Target: Ubiquitin-like domain-containing protein, from Nitrososphaerota (possibly one domain of it): MKIRIVPAIGGGSPIELEVSPNTTIGAIRAKVCAMKKLPPDTTRLTFRGRALKDTETLESIGAQDGDKLILITRTVGG
Starting binder, a nanobody, numbered sequentially along the chain: QVQLVESGGGSVQPGGSLRLSCVVSGYTSSIDQVGWFRQVPGKGLEWVSGIYRDDGRAYYADSVKGRFTISQDNAKNTVYLQMNSLKPEDTAMYYCAAIDTSGSFDYARLYWGKGTQVTVSS

Folding the sequences together gives this model.
Amino acid sequence: MKIRIVPAIGGGSPIELEVSPNTTIGAIRAKVCAMKKLPPDTTRLTFRGRALKDTETLESIGAQDGDKLILITRTVGG
Amino acid sequence: QVQLVESGGGSVQPGGSLRLSCVVSGYTSSIDQVGWFRQVPGKGLEWVSGIYRDDGRAYYADSVKGRFTISQDNAKNTVYLQMNSLKPEDTAMYYCAAIDTSGSFDYARLYWGKGTQVTVSS
């Protein structure tokens, strides 16, 4: 299935990924952080208004082909 | 419970200006970030600008740097987007979004407004 990752503050351009419905949010977030060179502990993915846990899957959150996830970042001091 | 209402959209000619407002109501003391996204016809959703509520640090997408300015009035729970030197490619539905990260980042919430249309055409 195809999903679109839309970053918020400082995240640059959207990313489109083709992944299986059983793919974990943690795997997606790790891949996106590597591509964007972001520290993983400062990021979360959101879907339908809530932050997602790394143990969830695209299937378990009800994501469908063409859906988008918003990548948010935590404010980091300094 | 958190609600966002955008206003200030409209039609302008290229080179014109508009000021968008986003009024945030509800549990606004927990809101960490407020940002603007736009849904561009044929291109999908993209982030435009954002501001951190606590210290006012502002960030912009490269396509709008130097033309757009985000600001806030915390007494009114309002975030503004001043859009200058507007171009036809700025035409989009503009959405305000608020990010609540108080407490655990694992339980962060993202709240959306319903959008305000900006149209830039000759």

Structures and outcomes alike are computed, not measured: each effect comes from comparing how a structure prediction model rates the interface with and without the swaps.

### Round 1: positions 107 and 109

The starting design is the first parent. What happens with phenylalanine in place of Tyr107 and aspartate in place of Arg109, both in the binder's CDR3?

Prediction: the modelled interface deteriorates greatly, and the parent stays. In the parent, Tyr107 only grazes the target's Lys53, and Arg109 only grazes its Gly49. The model finds no clear placement for the variant, so its new contacts cannot be read. One swap removes a hydroxyl and the other reverses a charge, but such light contacts do not explain so large a loss.

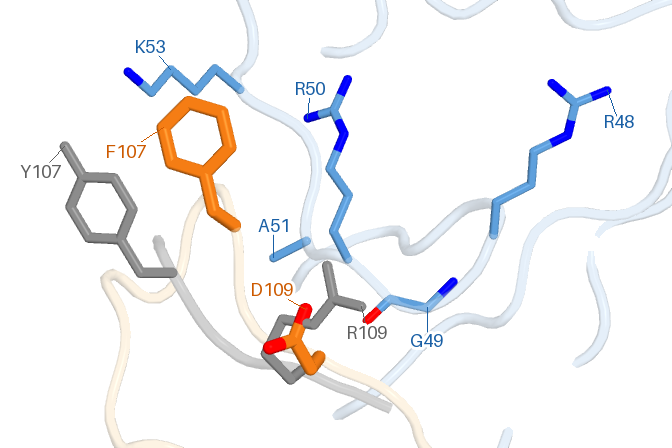
Phenylalanine in place of Tyr107 and aspartate in place of Arg109, laid onto the parent's pose, with the old side chains gray, the new ones orange and the target's Arg48, Gly49, Arg50, Ala51 and Lys53 blue. The close-ups each come from a single predicted structure, whose polar contacts are dashed; some don't hold up in repeat predictions, and the text doesn't count them.

### Round 2: positions 32 and 108

Now take asparagine in place of Asp32, in CDR1, and lysine in place of Ala108, in CDR3. Does the binder gain or lose?

Prediction: it is a far poorer predicted binder, so the parent is unchanged. Asp32 hydrogen-bonds to the target's Thr75, while Ala108 pairs backbone to backbone with the target's Ala51. Neither contact can be traced in the variant, whose pose is unclear. A likely factor is size, since lysine is much bulkier than alanine, though the round cannot separate the two swaps.

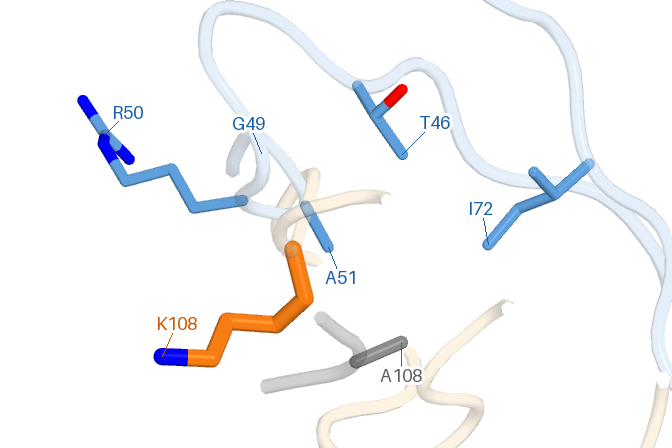
Lysine in place of Ala108, laid onto the parent's pose, near the target's Thr46, Gly49, Arg50, Ala51 and Ile72.

### Round 3: positions 109 and 110

Aspartate again replaces Arg109, this time with tyrosine in place of Leu110, its neighbour in CDR3. What follows?

Prediction: the variant is far less likely to bind, by the model, and the parent is kept. Leu110 packs on the target's Gly49 and Ile70 and shares a backbone-to-backbone hydrogen bond with Gly49. Arg109 makes only slight contact there. No reliable pose emerges for the pair. Tyrosine's larger, more polar side chain may fit poorly where leucine sat, but the charge reversal beside it clouds the reading.

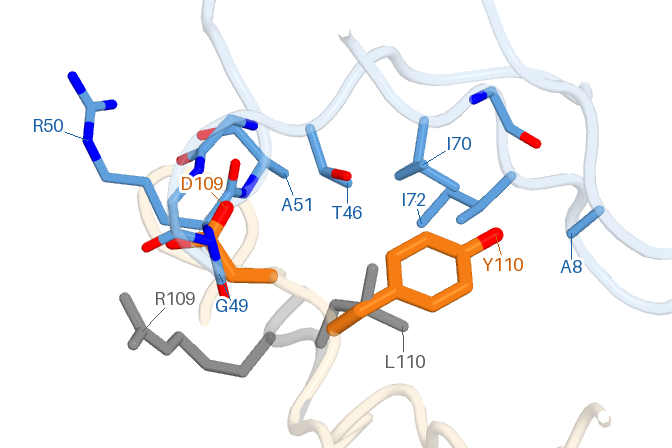
Tyrosine in place of Leu110 and aspartate in place of Arg109, laid onto the parent's pose, with target residues including Ala8, Thr46, Gly49, Ala51 and Ile70.

### Round 4: positions 108 and 110

Suppose two CDR3 residues become polar: glutamine in place of Ala108 and serine in place of Leu110. How does the interface respond?

Prediction: the modelled interaction gets much weaker, leaving the parent in place. Ala108 holds its backbone pairing with the target's Ala51, and Leu110 packs on the target's Gly49 and Ile70. The variant's own contacts are too uncertain to describe. Serine is small and polar, so it probably gives up the greasy packing leucine offers; glutamine's extra bulk may add to the harm.

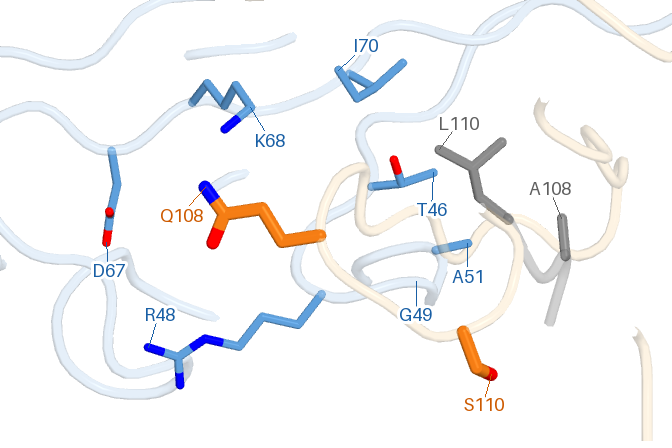
Serine in place of Leu110 and glutamine in place of Ala108, laid onto the parent's pose, near the target's Thr46, Gly49, Ala51, Lys68 and Ile70.

### Round 5: positions 107 and 109

What if the same two CDR3 positions as in the first round receive glutamine in place of Tyr107 and histidine in place of Arg109?

Prediction: the modelled interface deteriorates plainly, and the parent stays. Here the contacts can be followed. Tyr107's light touch on the target's Lys53 becomes an equally light one on its Ala51. His109 packs on the target's Gly49, and its side chain hydrogen-bonds to that residue's backbone. The binder's Trp47 also gains packing on the target's Gly10. Contacts are added, yet the result is worse, and they do not show why.

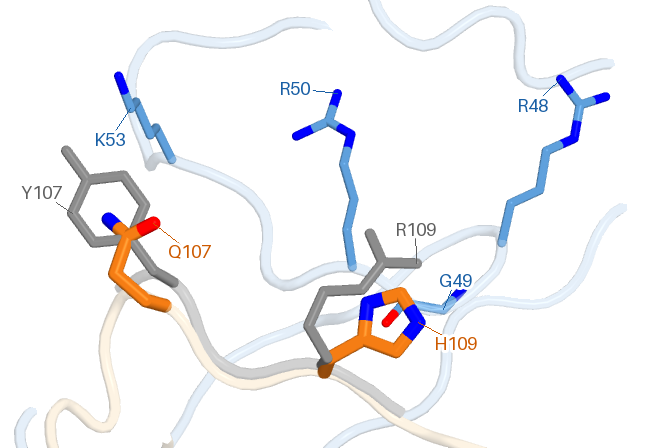
Histidine in place of Arg109 and glutamine in place of Tyr107, near the target's Arg48, Gly49, Arg50 and Lys53.

### Round 6: positions 32 and 106

Two acidic residues go at once: isoleucine in place of Asp32, in CDR1, and threonine in place of Asp106, in CDR3. Can the binder spare them?

Prediction: by the model it is far less likely to bind, so the parent carries on. Asp32 hydrogen-bonds to the target's Thr75, and Asp106 forms a salt bridge with the target's Arg44. The variant has no dependable pose. Losing negative charge opposite an arginine is a plausible part of the cost, but the share of each swap is unknown.

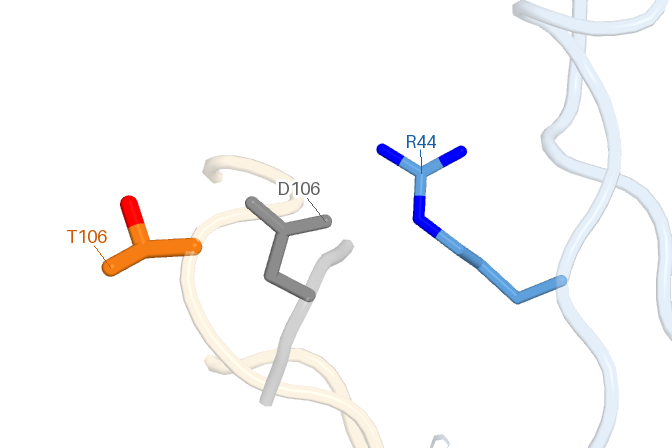
Threonine in place of Asp106, laid onto the parent's pose, near the target's Arg44.

### Round 7: positions 52 and 59

How well does CDR2 tolerate threonine in place of Tyr52 together with aspartate in place of Tyr59?

Prediction: badly; the pair makes a far poorer predicted binder, and the parent remains. Both tyrosines pack on the target's Ile9, and Tyr52 also reaches Thr75. With the swaps, the model cannot place the binder with confidence. Both replacements are much shorter and lack a ring, so lost coverage of Ile9 is a reasonable inference.

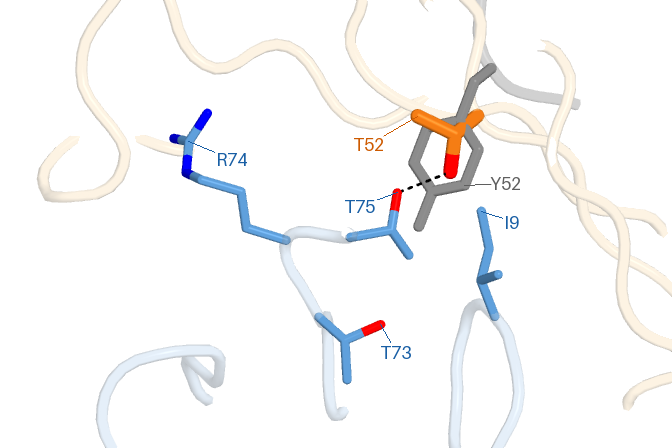
Threonine in place of Tyr52, near the target's Ile9, Thr73, Arg74 and Thr75.

### Round 8: positions 33 and 108

Lysine in place of Ala108 returns, now beside asparagine in place of Gln33, in CDR1. Does the new partner help?

Prediction: no; the modelled interface is again far worse, and the parent holds. Gln33 packs on the target's Ile9, and its side chain hydrogen-bonds to the backbone of Thr73. Ala108 keeps its backbone pairing with the target's Ala51. The variant's arrangement is unresolved. Lysine's bulk at position 108 is again a suspect, but asparagine's part cannot be told from this pair.

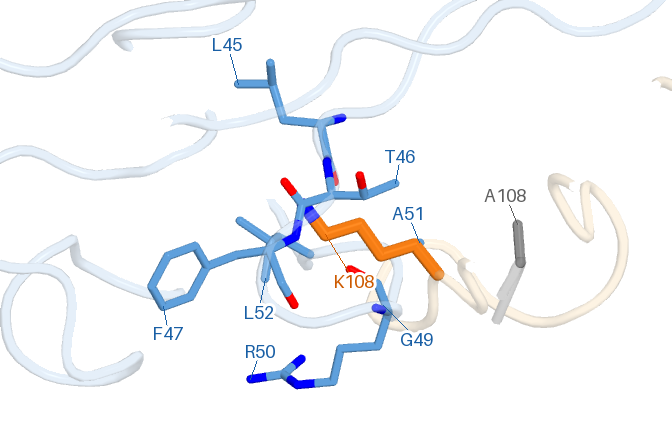
Lysine in place of Ala108, laid onto the parent's pose, near the target's Thr46, Gly49, Arg50 and Ala51.

### Round 9: positions 99 and 105

Try two hydrophobic exchanges in CDR3: valine in place of Ile99 and tryptophan in place of Phe105. Is keeping the character enough?

Prediction: it is not, and the modelled interaction weakens greatly; the parent stands. Ile99 packs on the target's Ile72. Phe105 covers a broad patch of the target: Thr42, Thr43, Arg44, Ile72, Thr73 and Arg74. No trustworthy pose replaces these contacts. As both new residues remain hydrophobic, size is the likelier issue, one side chain being smaller and the other larger.

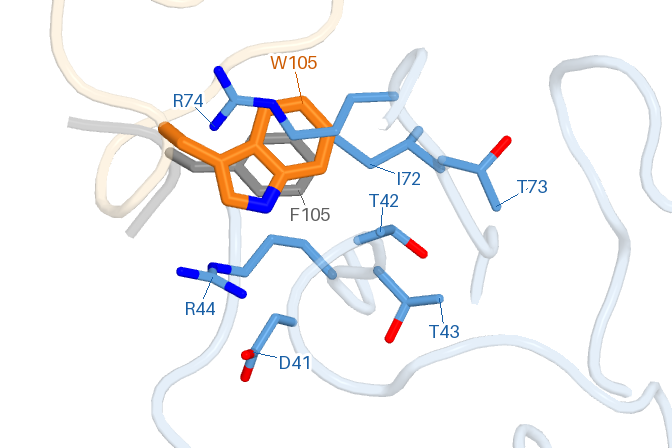
Tryptophan in place of Phe105, near the target's Thr42, Thr43, Arg44, Ile72, Thr73 and Arg74.

### Round 10: positions 59 and 105

A single hydroxyl is removed and another added: phenylalanine in place of Tyr59, in CDR2, and tyrosine in place of Phe105, in CDR3. Do such small changes matter?

Prediction: greatly; the variant is a far poorer predicted binder, and the parent is retained. Tyr59 packs on the target's Ile9, and Phe105 on the patch from Thr42 to Arg44 and Ile72 to Arg74. The new contacts are indistinct. Added polarity at position 105 may be unwelcome, though the other swap is not cleared.

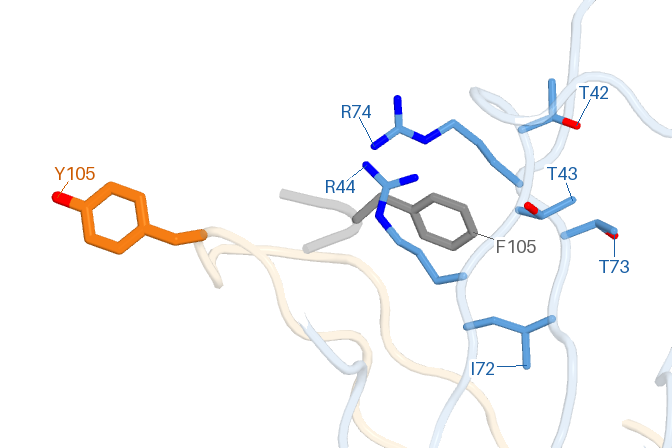
Tyrosine in place of Phe105, laid onto the parent's pose, near the target's Thr42, Thr43, Arg44, Ile72, Thr73 and Arg74.

### Round 11: positions 99 and 109

What do methionine in place of Ile99 and glycine in place of Arg109 do to CDR3?

Prediction: the modelled interface deteriorates sharply, with no change of parent. Ile99 packs on the target's Ile72; Arg109 has only a faint contact with Gly49. The model offers no firm pose for the variant. Methionine is still hydrophobic, so lost greasiness is not an obvious cause, and the contacts leave the size of the drop unexplained.

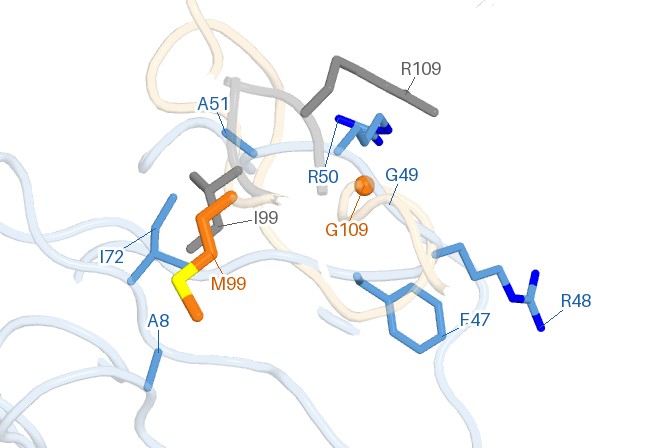
Methionine in place of Ile99 and glycine in place of Arg109, laid onto the parent's pose, near the target's Gly49, Arg50, Ala51 and Ile72.

### Round 12: positions 33 and 109

Consider leucine in place of Gln33, in CDR1, with aspartate in place of Arg109, in CDR3. Better or worse?

Prediction: far less likely to bind, by the model, so the parent is unaltered. Gln33 both packs on the target's Ile9 and hydrogen-bonds through its side chain to the backbone of Thr73. The variant's pose is not defined. Leucine could still pack but has no polar group, which may count against it; the aspartate swap may contribute as well.

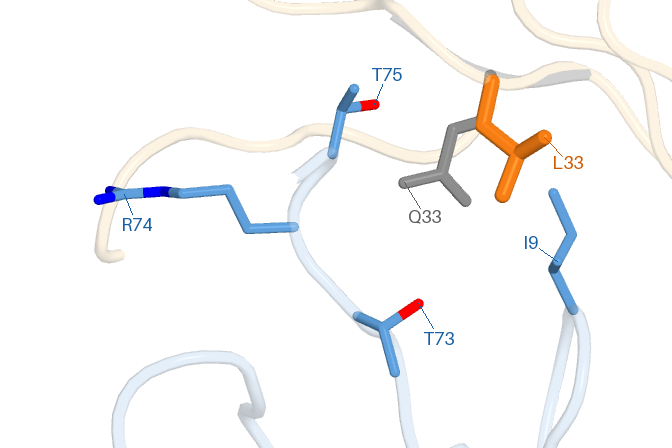
Leucine in place of Gln33, laid onto the parent's pose, near the target's Ile9, Thr73, Arg74 and Thr75.

### Round 13: positions 59 and 110

Next come arginine in place of Tyr59, in CDR2, and valine in place of Leu110, in CDR3. Where does this lead?

Prediction: the modelled interface improves, and this variant, with Arg59 and Val110, becomes the parent. Arg59 still packs on the target's Ile9. Val110 keeps the backbone pairing with the target's Gly49 but packs on Thr46 instead of Gly49 and Ile70. The binder's Leu45 also gains a hydrogen bond from its backbone to the target's Arg4. A smaller hydrophobic residue may suit position 110, but the two swaps share the credit.

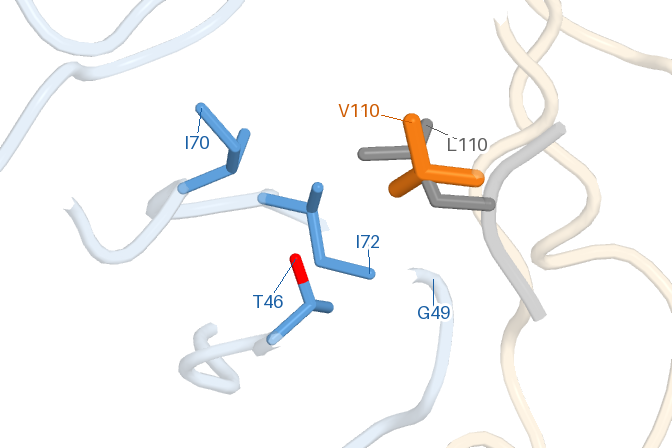
Valine in place of Leu110, near the target's Thr46, Gly49, Ile70 and Ile72.

### Round 14: positions 104 and 108

On the new parent, CDR3 takes glutamate in place of Ser104 and arginine in place of Ala108. Does added charge help?

Prediction: the modelled interaction gets far weaker, and the parent is not replaced. Ser104 just reaches the target's Arg74, and Ala108 pairs backbone to backbone with Ala51. The variant settles into no clear pose. Glutamate's charge should be compatible with Arg74, so arginine's bulk at position 108 looks the likelier problem, though this is only an inference.

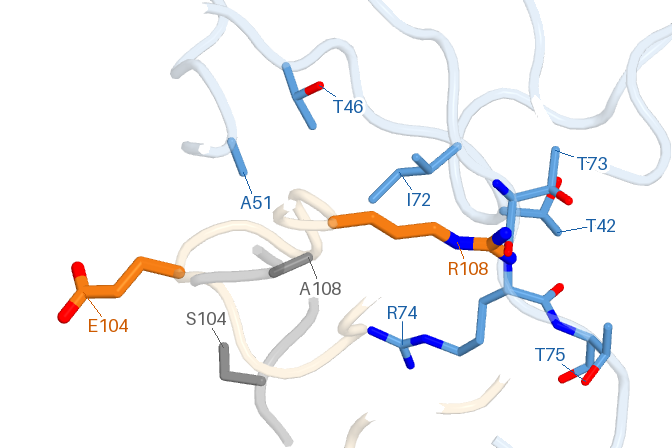
Arginine in place of Ala108 and glutamate in place of Ser104, laid onto the parent's pose, near the target's Thr42, Ala51, Ile72 and Arg74.

### Round 15: positions 50 and 99

What is the effect of tyrosine in place of Gly50, in CDR2, alongside methionine in place of Ile99, in CDR3?

Prediction: a far poorer predicted binder results, and the parent stays. Gly50 lies lightly against the target's Ile9, while Ile99 packs on Ile72. Neither new side chain has a dependable position. Tyrosine is vastly larger than glycine, so crowding is plausible, but methionine in place of Ile99 could also be at fault.

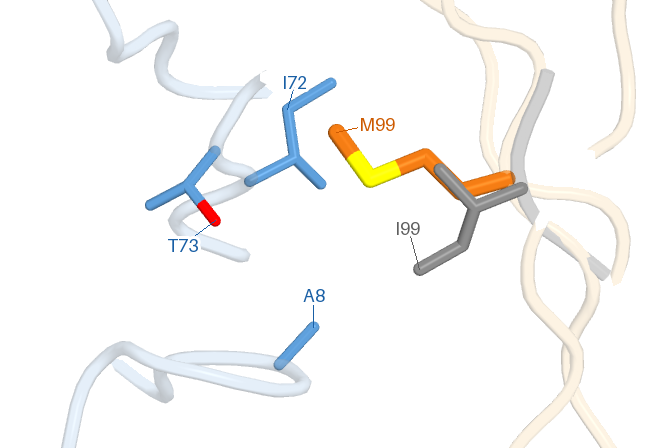
Methionine in place of Ile99, laid onto the parent's pose, near the target's Ala8, Ile72 and Thr73.

### Round 16: positions 101 and 105

Tyrosine in place of Phe105 comes back, joined by isoleucine in place of Thr101, also in CDR3. How does it fare now?

Prediction: the interface is plainly worse in the model, so the parent remains. Tyr105 keeps packing on the target's Thr42, Arg44 and Arg74 and gains a side-chain hydrogen bond to the backbone of Arg74, but loses Thr43, Ile72 and Thr73. Ile101 drops Thr101's slight contacts with Ile72 and Arg74. Elsewhere, Tyr52 gains a hydrogen bond to Thr75, while Gln33 loses its bond to the backbone of Thr73. The narrower packing at position 105 may outweigh the new bonds.

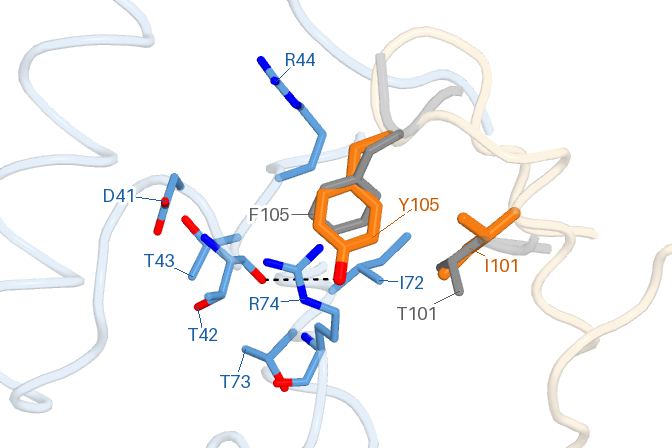
Tyrosine in place of Phe105 and isoleucine in place of Thr101, near the target's Thr42, Arg44, Ile72, Thr73 and Arg74.

### Round 17: positions 33 and 106

Two conservative swaps come together: asparagine in place of Gln33, in CDR1, and glutamate in place of Asp106, in CDR3. What does the model say?

Prediction: this is a better predicted binder, and it becomes the parent, now with Asn33, Arg59, Glu106 and Val110. Asn33 still packs on the target's Ile9 but loses the hydrogen bond to the backbone of Thr73. Glu106 gives up the salt bridge with Arg44, keeping only weak contact with Arg44 and Ala51. The listed contacts shrink, so they do not explain the gain. Both swaps do preserve chemical character, one amide for another and one acid for another.

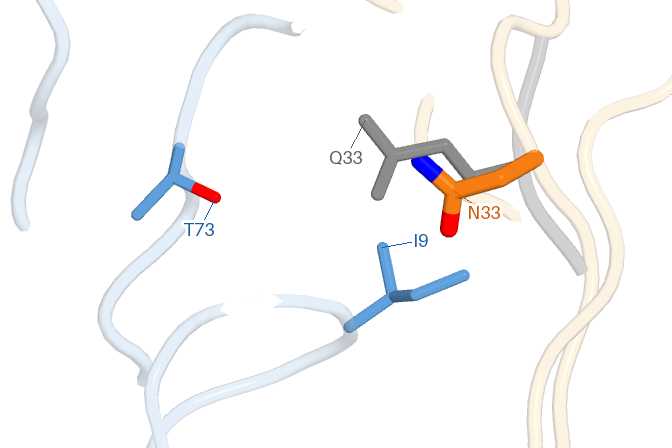
Asparagine in place of Gln33, near the target's Ile9 and Thr73.

### Round 18: positions 105 and 110

Finally, tryptophan replaces Phe105 and leucine replaces Val110, both in CDR3. Does the interface hold?

Prediction: it becomes far less likely to bind, by the model, and the parent stays. Trp105 packs on the same six target residues as Phe105. Leu110 keeps the backbone pairing with the target's Gly49 and regains packing on Gly49 and Ile70, losing Thr46. Arg109 also packs on Gly49. These contacts look no poorer, so they do not account for the large loss.

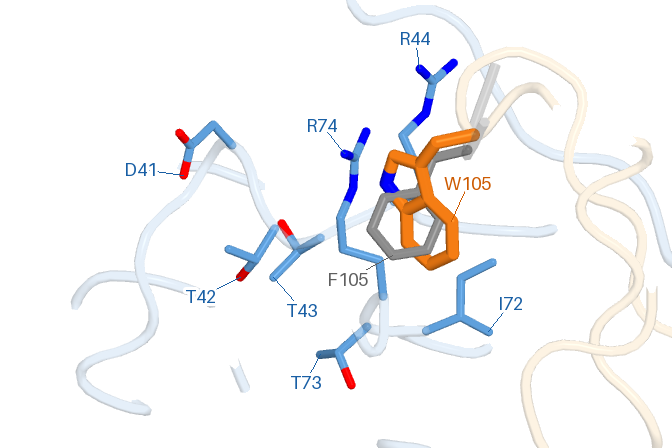
Tryptophan in place of Phe105, near the target's Thr42, Thr43, Arg44, Ile72, Thr73 and Arg74.

### The best design and what the target wants

The overall best is the parent from round 17, a far better predicted binder than the starting design, though its modelled interface is only moderately confident.

Final binder sequence: QVQLVESGGGSVQPGGSLRLSCVVSGYTSSIDNVGWFRQVPGKGLEWVSGIYRDDGRARYADSVKGRFTISQDNAKNTVYLQMNSLKPEDTAMYYCAAIDTSGSFEYARVYWGKGTQVTVSS

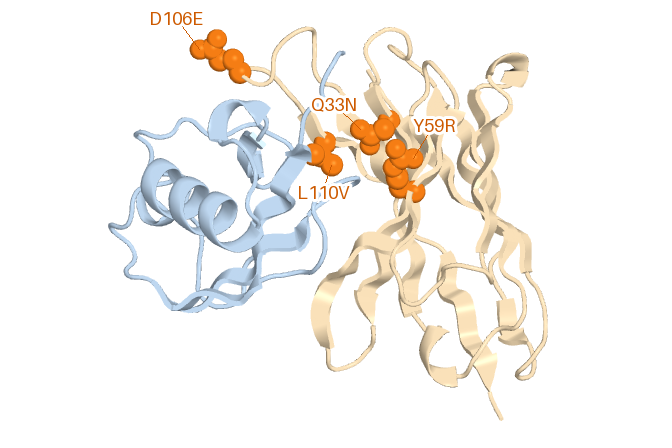
The whole final complex, with the target pale blue, the binder pale orange and the side chains that differ from the start shown as orange spheres.

The predictions favor a largely hydrophobic binder surface with a few polar contacts at its edges. In CDR3, Phe105 is the broadest contact, and every round replacing it with tyrosine or tryptophan is worse, always with a second swap present. Ile99 packs on the target's Ile72, and neither valine nor methionine is tolerated in the pairs tried.

Position 108 seems to want a small residue: lysine, glutamine and arginine all accompany large losses. At position 110, valine appears in both improved parents, while tyrosine, serine and a return to leucine accompany losses, so a modest hydrophobic side chain is the best guess.

Around the target's Ile9, Tyr52 and Trp47 supply packing, and position 59 accepts a long arginine but not, in the pairs tried, aspartate or phenylalanine. Position 33 favors a polar amide over leucine, and asparagine does well only beside Glu106. An acid at position 106 is favored near the target's Arg44, even without a salt bridge.

What to avoid is bulk at positions 50 and 108, and casual changes at positions 107 and 109, where even light contacts come with losses. Since every round pairs two swaps, these remain leads to test one at a time.